The target was the SH3-binding, glutamic acid-rich protein of Dermatophagoides farinae.

Target sequence: MVVKVFISGISASKEVKKHQLRAQFLLDSYKIKYELIDIADPLLESQKEIMLQAAKRRNESMPPQPPQFFNDDQYCGDYEDLENANDNDQLFQFLKLEEDITIENGDGDENDLFNPTGETATKGNLVHF

Starting minibinder sequence: SADELEEYREDYQESYFDQQMEEMLKGYSPGEAARLRKARAEGKAERKELRRKRRAERRAAAQ

Structure prediction before any mutation:
């Protein structure tokens, strides 16, 4: 298994460059192994097409925006998804790096934000449901 | 060779991101900056080896 980060190299917009740099910082700080795939490299056109077919579009009139994250050939998400996962301490789950780990005790890592008591992280009254 | 040009381009890409990283690290403490530089250097080395393995596999398959 290898995490793949699809980037647009030197030609990327300022905002995309900042996102790509931030993503690399996060992965490096957790010592996560990953491969960089530059979609502007003509030798990588087949991999670019895989990203274009699988990745989500936040704006239907635009192609998927780098950076995009895969684990081998499985789509993980885009930059906003990465940051949300990191903010929720779920970065490894987001990158599917816990595939070999089963739930061992039933306190529910997949539901650690929910409990019968409703003590999960909330944002206002909507979460009381 | 084509492999040498590909490796040069990939190394240049990594170096470009290193320059941007140094600007960002100005906002970190010296200890955190050193930790992040070390993590970055290790990740770069790993990615370089992965790219070389992929190229070698492509050459072998093309024989």
């Amino acid at each position: 298994m290898v995490v793949k980060v699809f980037i647009s190299g030197i030609s990327a917009s300022k905002e995309v460059k900042k996102h790509q740099l931030r993503a690399q910082f996060l992965l490096d700080s957790y010592k996560i192994k990953y491969e960089l795939i530059d979609i502007a490299d003509p030798l990588l056109e087949s991999q670019k097409e895989i990203m274009l077919q699988a990745a989500k579009r936040r704006n239907e009139s635009m192609p998927p925006q780098p950076p995009q994250f895969f684990n081998d050939d499985q789509y993980c998400g885009d930059y906003e998804d990465l940051e949300n996962a990191n903010d929720n301490d779920q970065l490894f789950q987001f990158l599917k790096l816990e595939e070999d780990i089963t739930i061992e005790n039933g306190d529910g890592d997949e539901n650690d934000l929910f409990n019968p008591t409703g003590e999960t992280a909330t944002k206002g009254n909507l979460v009381h449901f | 060779s084509a492999d040498e040009l590909e490796e040069y381009r990939e190394d240049y890409q990594e170096s470009y991101f290193d320059q941007q990283m140094e600007e960002m690290l100005k906002g970190y403490s010296p200890g955190e900056a050193a930790r992040l530089r070390k993590a970055r250097a290790e990740g770069k080395a790993e990615r370089k080896e992965l790219r070389r393995k992929r190229r070698a596999e492509r050459r072998a398959a093309a024989q």

All structures and changes in binding described here were predicted by computation, and none was measured.

## Mutant 1: A39K

The first change put a long, positively charged lysine in place of A39, in the binder's second helix. The starting design could not be placed reliably on the target, so the alanine had no known partners. For the A39K mutant, binding was expected to be weaker than the parent's. Its placement was also uncertain, leaving no contacts to explain the loss, and the change was dropped.

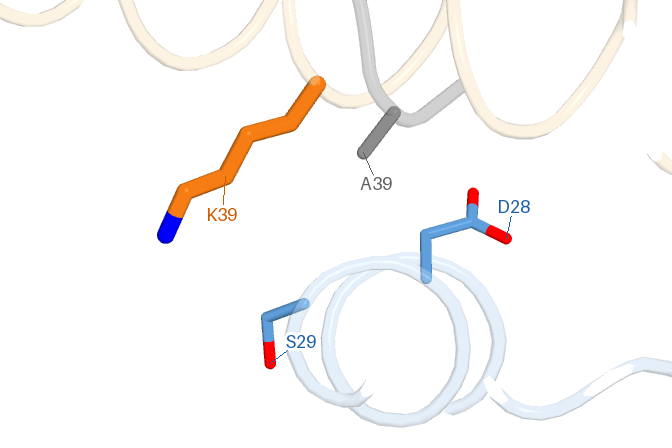
Binder change A39K with target D28 and S29, showing the old side chain in gray, the new one in orange and target residues in blue. The close-ups each come from a single predicted structure, whose polar contacts are dashed; some don't hold up in repeat predictions, and the text doesn't count them.

## Mutant 2: R47A

Binder R47, also in the second helix and without assignable contacts, was cut back to alanine. When R47A was introduced, the predicted complex was weaker. No clear binding geometry emerged, though the result suggested that the arginine's reach or charge was useful. The starting design remained the parent.

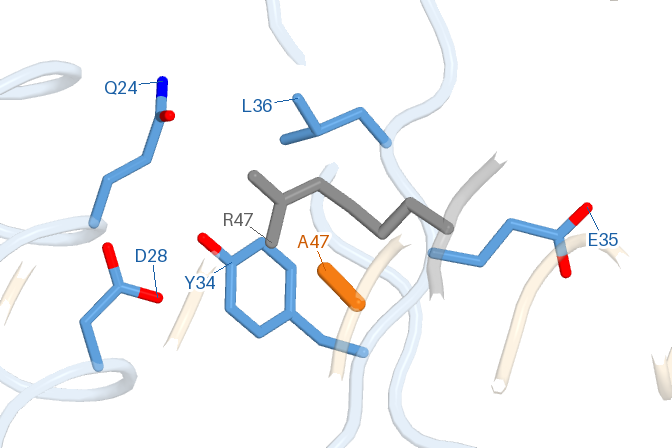
Binder change R47A with target Q24, D28, Y34, E35 and L36.

## Mutant 3: E32W

Near the start of the binder's second helix, E32, whose partners were likewise unknown, became tryptophan. Following E32W, the complex showed improved binding in the prediction. The binder now took up a defined position, with W32 against target F25 and F114. A broad indole ring can cover exposed phenylalanines as a charged carboxylate cannot, and this probably gave the binder an anchor. The mutant became the parent.

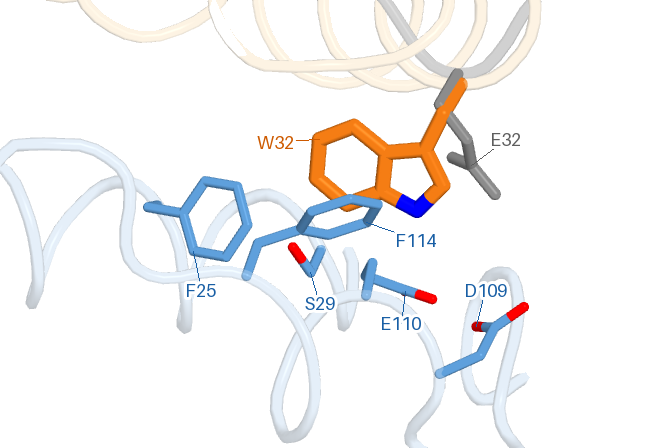
E32W with target F25, S29 and F114, the old binder superimposed on the new pose.

## Mutant 4: F17E/R40F

In the parent, F17 of the first helix lay against target I7, Q20, Q24 and L36. R40 of the second helix formed a salt bridge with target D28 and a hydrogen bond to target Q24. Together, F17E/R40F was predicted to make the binder bind far worse, and the defined pose disappeared. Placing a charge against a partly nonpolar patch and removing an ion pair could each have been costly, but their effects were not separated. Neither change was kept.

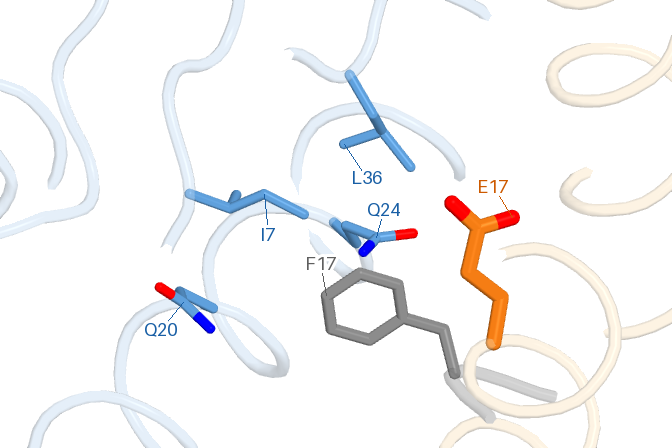
F17E overlaid on the parent's pose, with target I7, Q20, Q24 and L36.

## Mutant 5: Y28H

Histidine replaced Y28, which sat in the loop between the binder's helices and shared target F25 and F114 with binder W32. The Y28H mutant bound far worse, according to the model, and was set aside. It had no dependable pose, perhaps because the smaller, more polar ring covered the phenylalanines poorly.

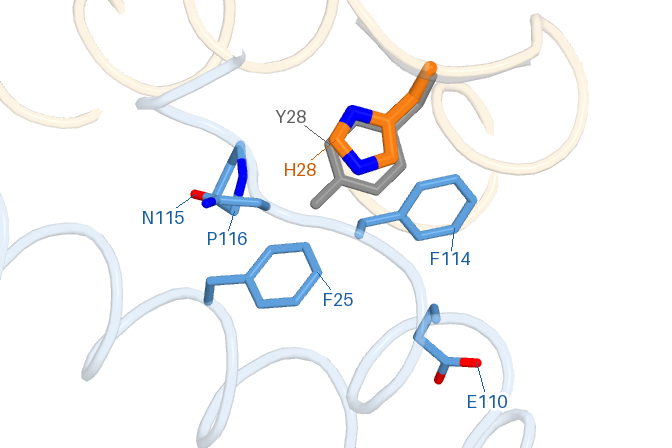
Y28H overlaid on the parent's pose, with target F25, F114 and P116.

## Mutant 6: Y28V

The same loop tyrosine, resting on target F25 and F114, was next changed to valine. For this mutant, expected binding was much weaker than the parent's, and the binder again could not be placed. Taken with the histidine result, this suggested that neither a small ring nor a short nonpolar branch could supply the tyrosine's reach and surface. Y28 stayed.

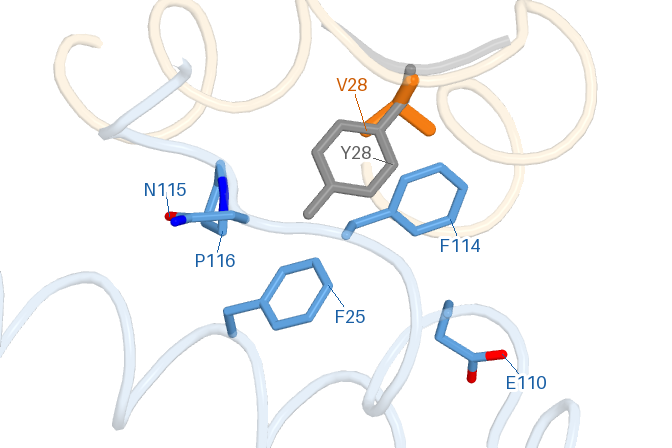
Y28V overlaid on the parent's pose, with target F25, F114 and P116.

## Mutant 7: W32N

Binder W32, the second-helix partner of target F25 and F114, was exchanged for a small, polar asparagine. With W32N introduced, the modelled complex was weaker and lost its defined arrangement, so W32 was retained. Neutral asparagine and charged glutamate had both fared worse than tryptophan, implying that the earlier gain owed more to the large ring than to removal of a charge.

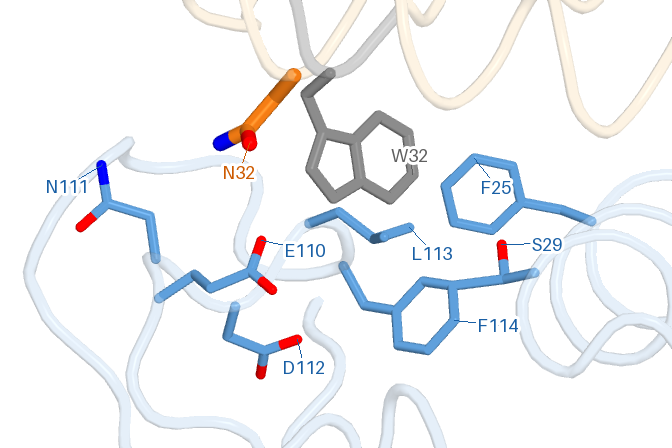
Binder change W32N with target F25, S29, L113 and F114.

## Mutant 8: F17Y/W32E

This mutant added a hydroxyl to binder F17, which touched target I7, Q20, Q24 and L36, and returned binder W32, on target F25 and F114, to glutamate. Following F17Y/W32E, computed binding was impaired, with no reliable pose, and the pair was discarded. Loss of the tryptophan could have sufficed, so little could be concluded about tyrosine at position 17.

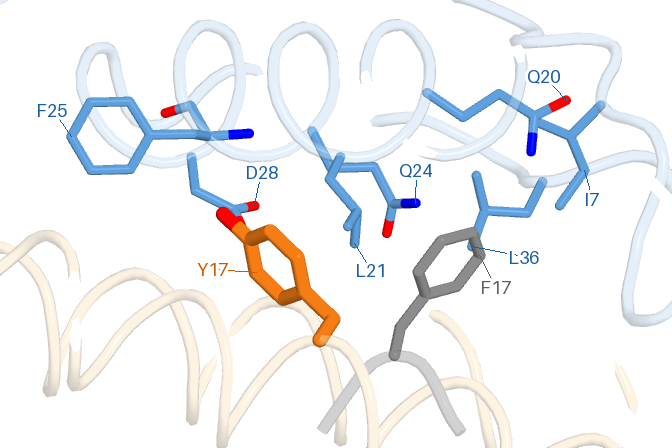
Binder change F17Y with target I7, Q20, Q24 and L36.

## Mutant 9: Y12R/Y16A

Two tyrosines of the binder's first helix were replaced, Y12 by arginine and Y16 by alanine. They had only grazed target I10 and K17, respectively. In the prediction, Y12R/Y16A made the binder bind far worse and left its position unresolved. Such light contacts did not explain so large a loss, although the rings may have supported the binder's own structure. Both tyrosines were kept.

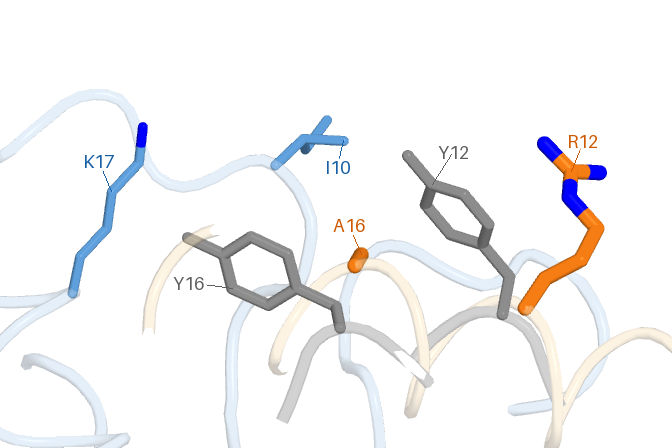
Binder changes Y12R and Y16A with target I10 and K17.

## Mutant 10: E10Y

E10, in the binder's first helix, had no persistent contact with the target and was changed to tyrosine. The E10Y mutant was predicted to bind better and became the parent.

Y10 lay along target L36, I37, D38 and D41, with hydrogen bonds to the D38 backbone and to D41. The binder also shifted. Its Q13 and E14 gained hydrogen bonds to target Q24, its R9 met target D38 but lost a salt bridge to D41, and its F17 left target I7 and Q20. Tyrosine probably suited this strand and the adjoining loop because it offered both a packing surface and a hydrogen-bond donor, where glutamate had brought negative charge toward two aspartates.

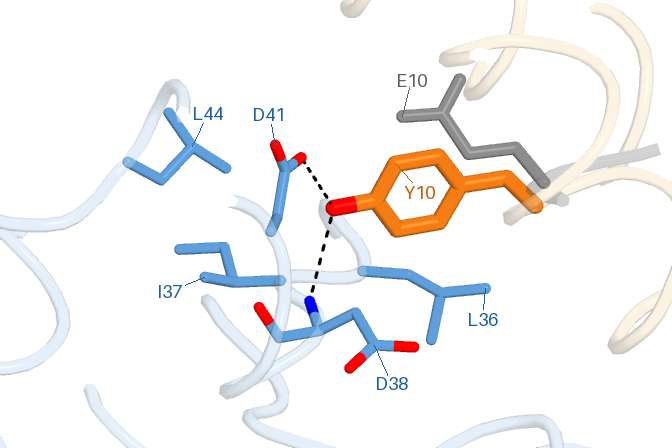
E10Y with target L36, I37, D38 and D41, the old binder superimposed on the new pose.

## Mutant 11: L50Y/R54L

Late in the binder's second helix, L50 touched target K33 and E35, while R54 paired with the charge of E35 and leaned on target L44. For the L50Y/R54L mutant, binding was expected to be far weaker than the parent's. No trustworthy pose remained, and the pair was dropped. The missing salt bridge, crowding by the tyrosine, or both may have been responsible.

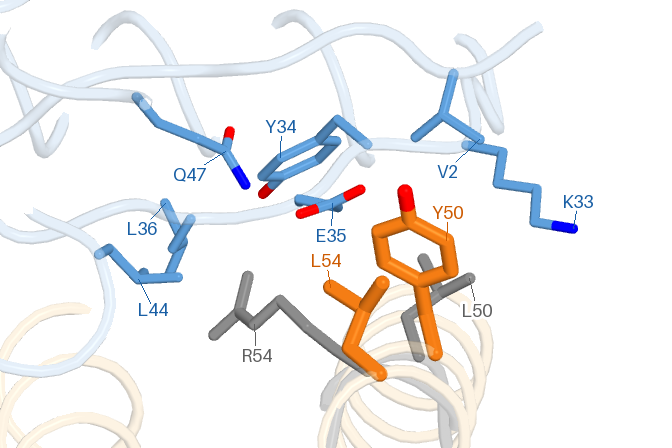
L50Y/R54L overlaid on the parent's pose, with target K33, E35 and L44.

## Mutant 12: E6K

E6, early in the binder's first helix, touched target L43 and lay near the like charge of target D41. When lysine was introduced there, the predicted complex was far weaker and had no settled geometry. The contacts did not account for this, since a positive charge might have complemented D41. Possibly the glutamate stabilized the start of its own helix or helped to orient binder R9. E6 was retained.

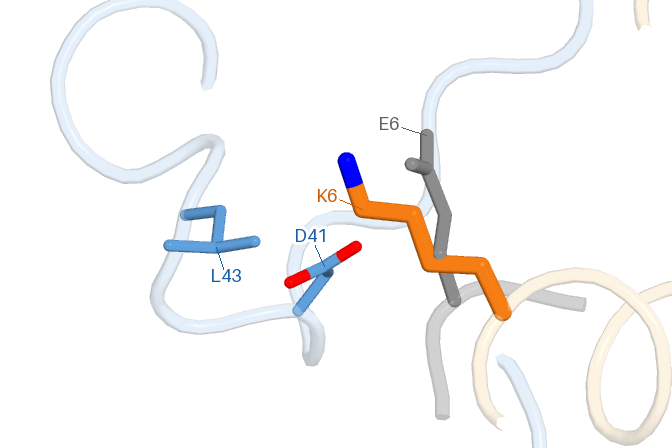
Binder change E6K with target D41 and L43.

## Mutant 13: Y28F/R47K

Two conservative changes were combined. Binder Y28, in the loop and against target F25, lost its hydroxyl. Lysine replaced second-helix R47, which formed a salt bridge with target D28, hydrogen-bonded to target Y34 and lay across Y34 and L36. Following Y28F/R47K, the modelled complex showed severely impaired binding and no clear pose, so the parent stood. Lysine keeps the charge but lacks arginine's flat array of hydrogen-bond donors, which may have mattered here. The missing hydroxyl could also have contributed.

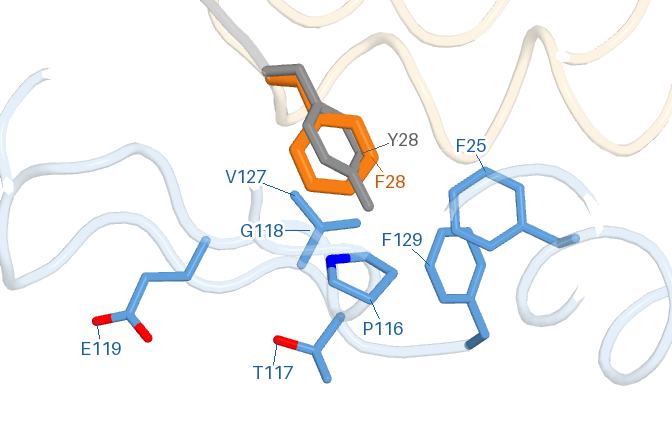
Y28F overlaid on the parent's pose, with target F25, P116, V127 and F129.

## Mutant 14: R9K

R9 of the binder's first helix, lying against target D38 and D41, was changed to lysine. R9K made the binder bind far worse in the calculation and was not kept. K9 merely brushed target A40, and binder L50 lost its contact with target K33. Positive charge alone was apparently insufficient, and the longer, broader arginine may have helped to seat the whole binder.

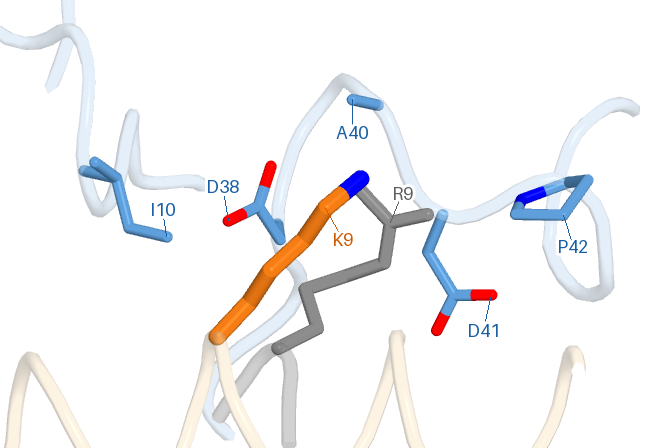
Binder change R9K with target D38, A40 and D41.

## Mutant 15: G27A

G27, a binder loop residue with no stable target contact, gained a methyl group. The G27A mutant bound worse, by prediction, and was discarded. A27 reached target P116 and the pose shifted. Binder M21 and L36 met target F25 and L113, respectively, and binder Y28 hydrogen-bonded to the L113 backbone, but binder R9 came away from target D38 and D41. The gains around the loop apparently did not repay the loss at the other end.

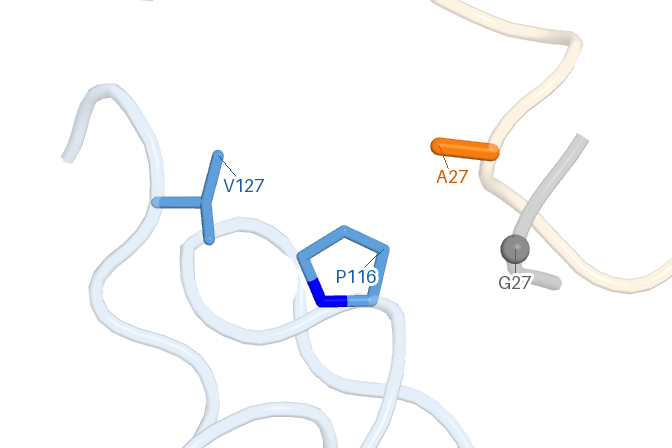
Binder change G27A with target P116 and V127.

## Mutant 16: E6M

Binder E6, beside target D41 and L43, was this time replaced by uncharged methionine. For E6M, expected binding was weaker than the parent's. M6 touched target D38, D41 and P42, while binder R9 traded its packing against D38 and D41 for a salt bridge to D38. Both replacements of E6 had removed an apparent repulsion without benefit, consistent with a role for the glutamate in supporting its helix or positioning R9. E6 again stayed.

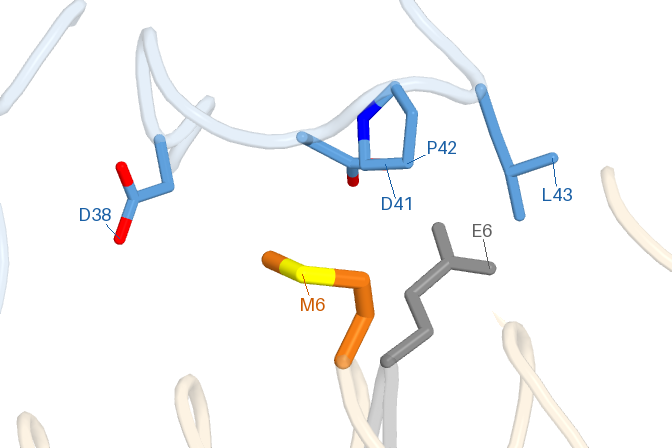
Binder change E6M with target D38, D41, P42 and L43.

## Mutant 17: G27S/L36F

Serine replaced binder loop residue G27, which had no steady partner, and phenylalanine replaced second-helix L36, which touched target F25, S29 and F114. When G27S/L36F was introduced, the predicted complex was far tighter, and the mutant became the parent.

S27 met target V127, and F36 lay against target F25, D28 and S29. Binder W32 regained contact with target F25, and binder R35 reached target L113. The added ring may have filled out the aromatic cluster around F25, while serine may have given the loop a useful contact. Neither change was tested alone, so the gain belonged to the pair.

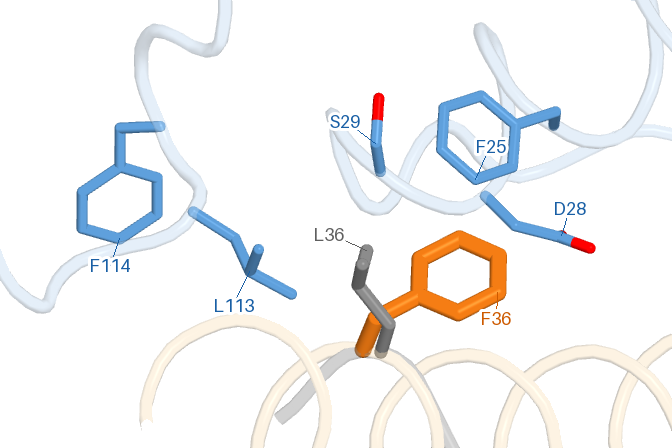
Binder change L36F with target F25, D28, S29, L113 and F114.

## Mutant 18: A2D

A2, at the tip of the binder's first helix, only skimmed target L43 and was changed to aspartate. Following A2D, predicted binding was essentially unchanged. D2 made the same glancing contact, as might be expected of a largely exposed position at the rim. The change was not carried forward.

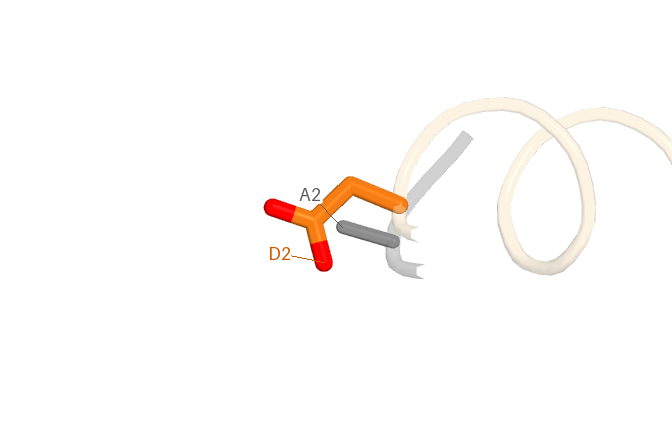
Binder change A2D, with no target residue near enough to be drawn.

## Mutant 19: R40K/R47E

R40 and R47 of the binder's second helix both formed salt bridges with target D28, and R47 also engaged target Y34 and L36. R40K/R47E was computed to make the binder bind far worse, with no definite pose, and was rejected. Glutamate at position 47 probably repelled D28, although the share due to R40K was unknown. Every mutant lacking R47 had fared worse than its parent.

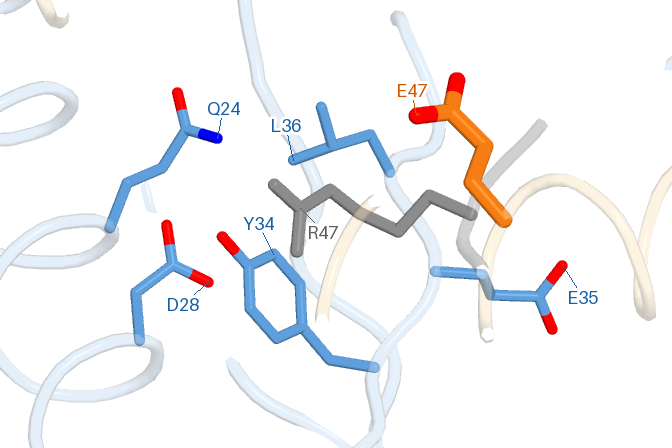
R47E overlaid on the parent's pose, with target D28, Y34 and L36.

## The resulting design and the target's preferences

The best design was mutant 17, which carried E10Y/G27S/E32W/L36F relative to the start. It was predicted to bind far better than the starting design, through a confidently modelled interface.

Final sequence: SADELEEYRYDYQESYFDQQMEEMLKSYSPGWAARFRKARAEGKAERKELRRKRRAERRAAAQ

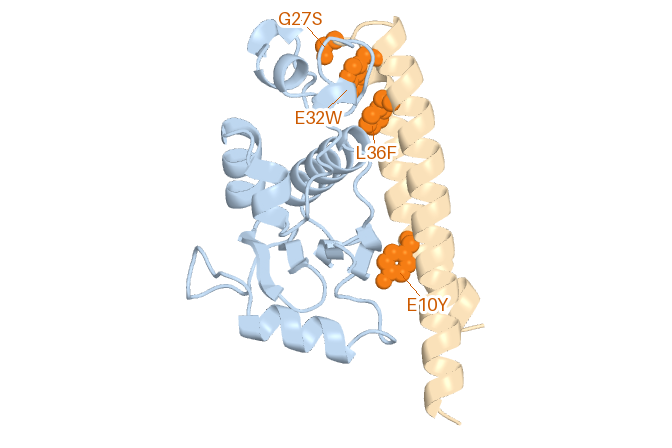
The final complex, with the target in pale blue, the binder in pale orange and side chains that differ from the start as orange spheres.

The predictions favored large aromatic side chains around target F25, supplied by binder F17, Y28, W32 and F36. Single changes supported Y28 and W32 most directly, whereas F36 was favored together with S27. A second aromatic site, on target L36 to D41, suited a tyrosine at binder position 10, able both to pack and to form hydrogen bonds.

At the target's acidic residues, the predictions favored keeping arginine: binder R9 against D41, R40 and R47 at D28, and R54 at E35. The evidence was clearest for R9, where even lysine was a poor substitute, and for R47. Binder R40 and R54, like F17, L50, Y12 and Y16, were changed only in pairs, so their individual importance remained uncertain.

The changes to avoid, by these predictions, were smaller side chains at binder positions 28 and 32, replacement of the interface arginines, joint removal of Y12 and Y16, and alanine at position 27. Lysine and methionine at position 6 were also disfavored, despite the glutamate's closeness to target D41. New contacts did not ensure better predicted binding: G27A and E6M both added some, but both lost the packing of binder R9 and fared worse.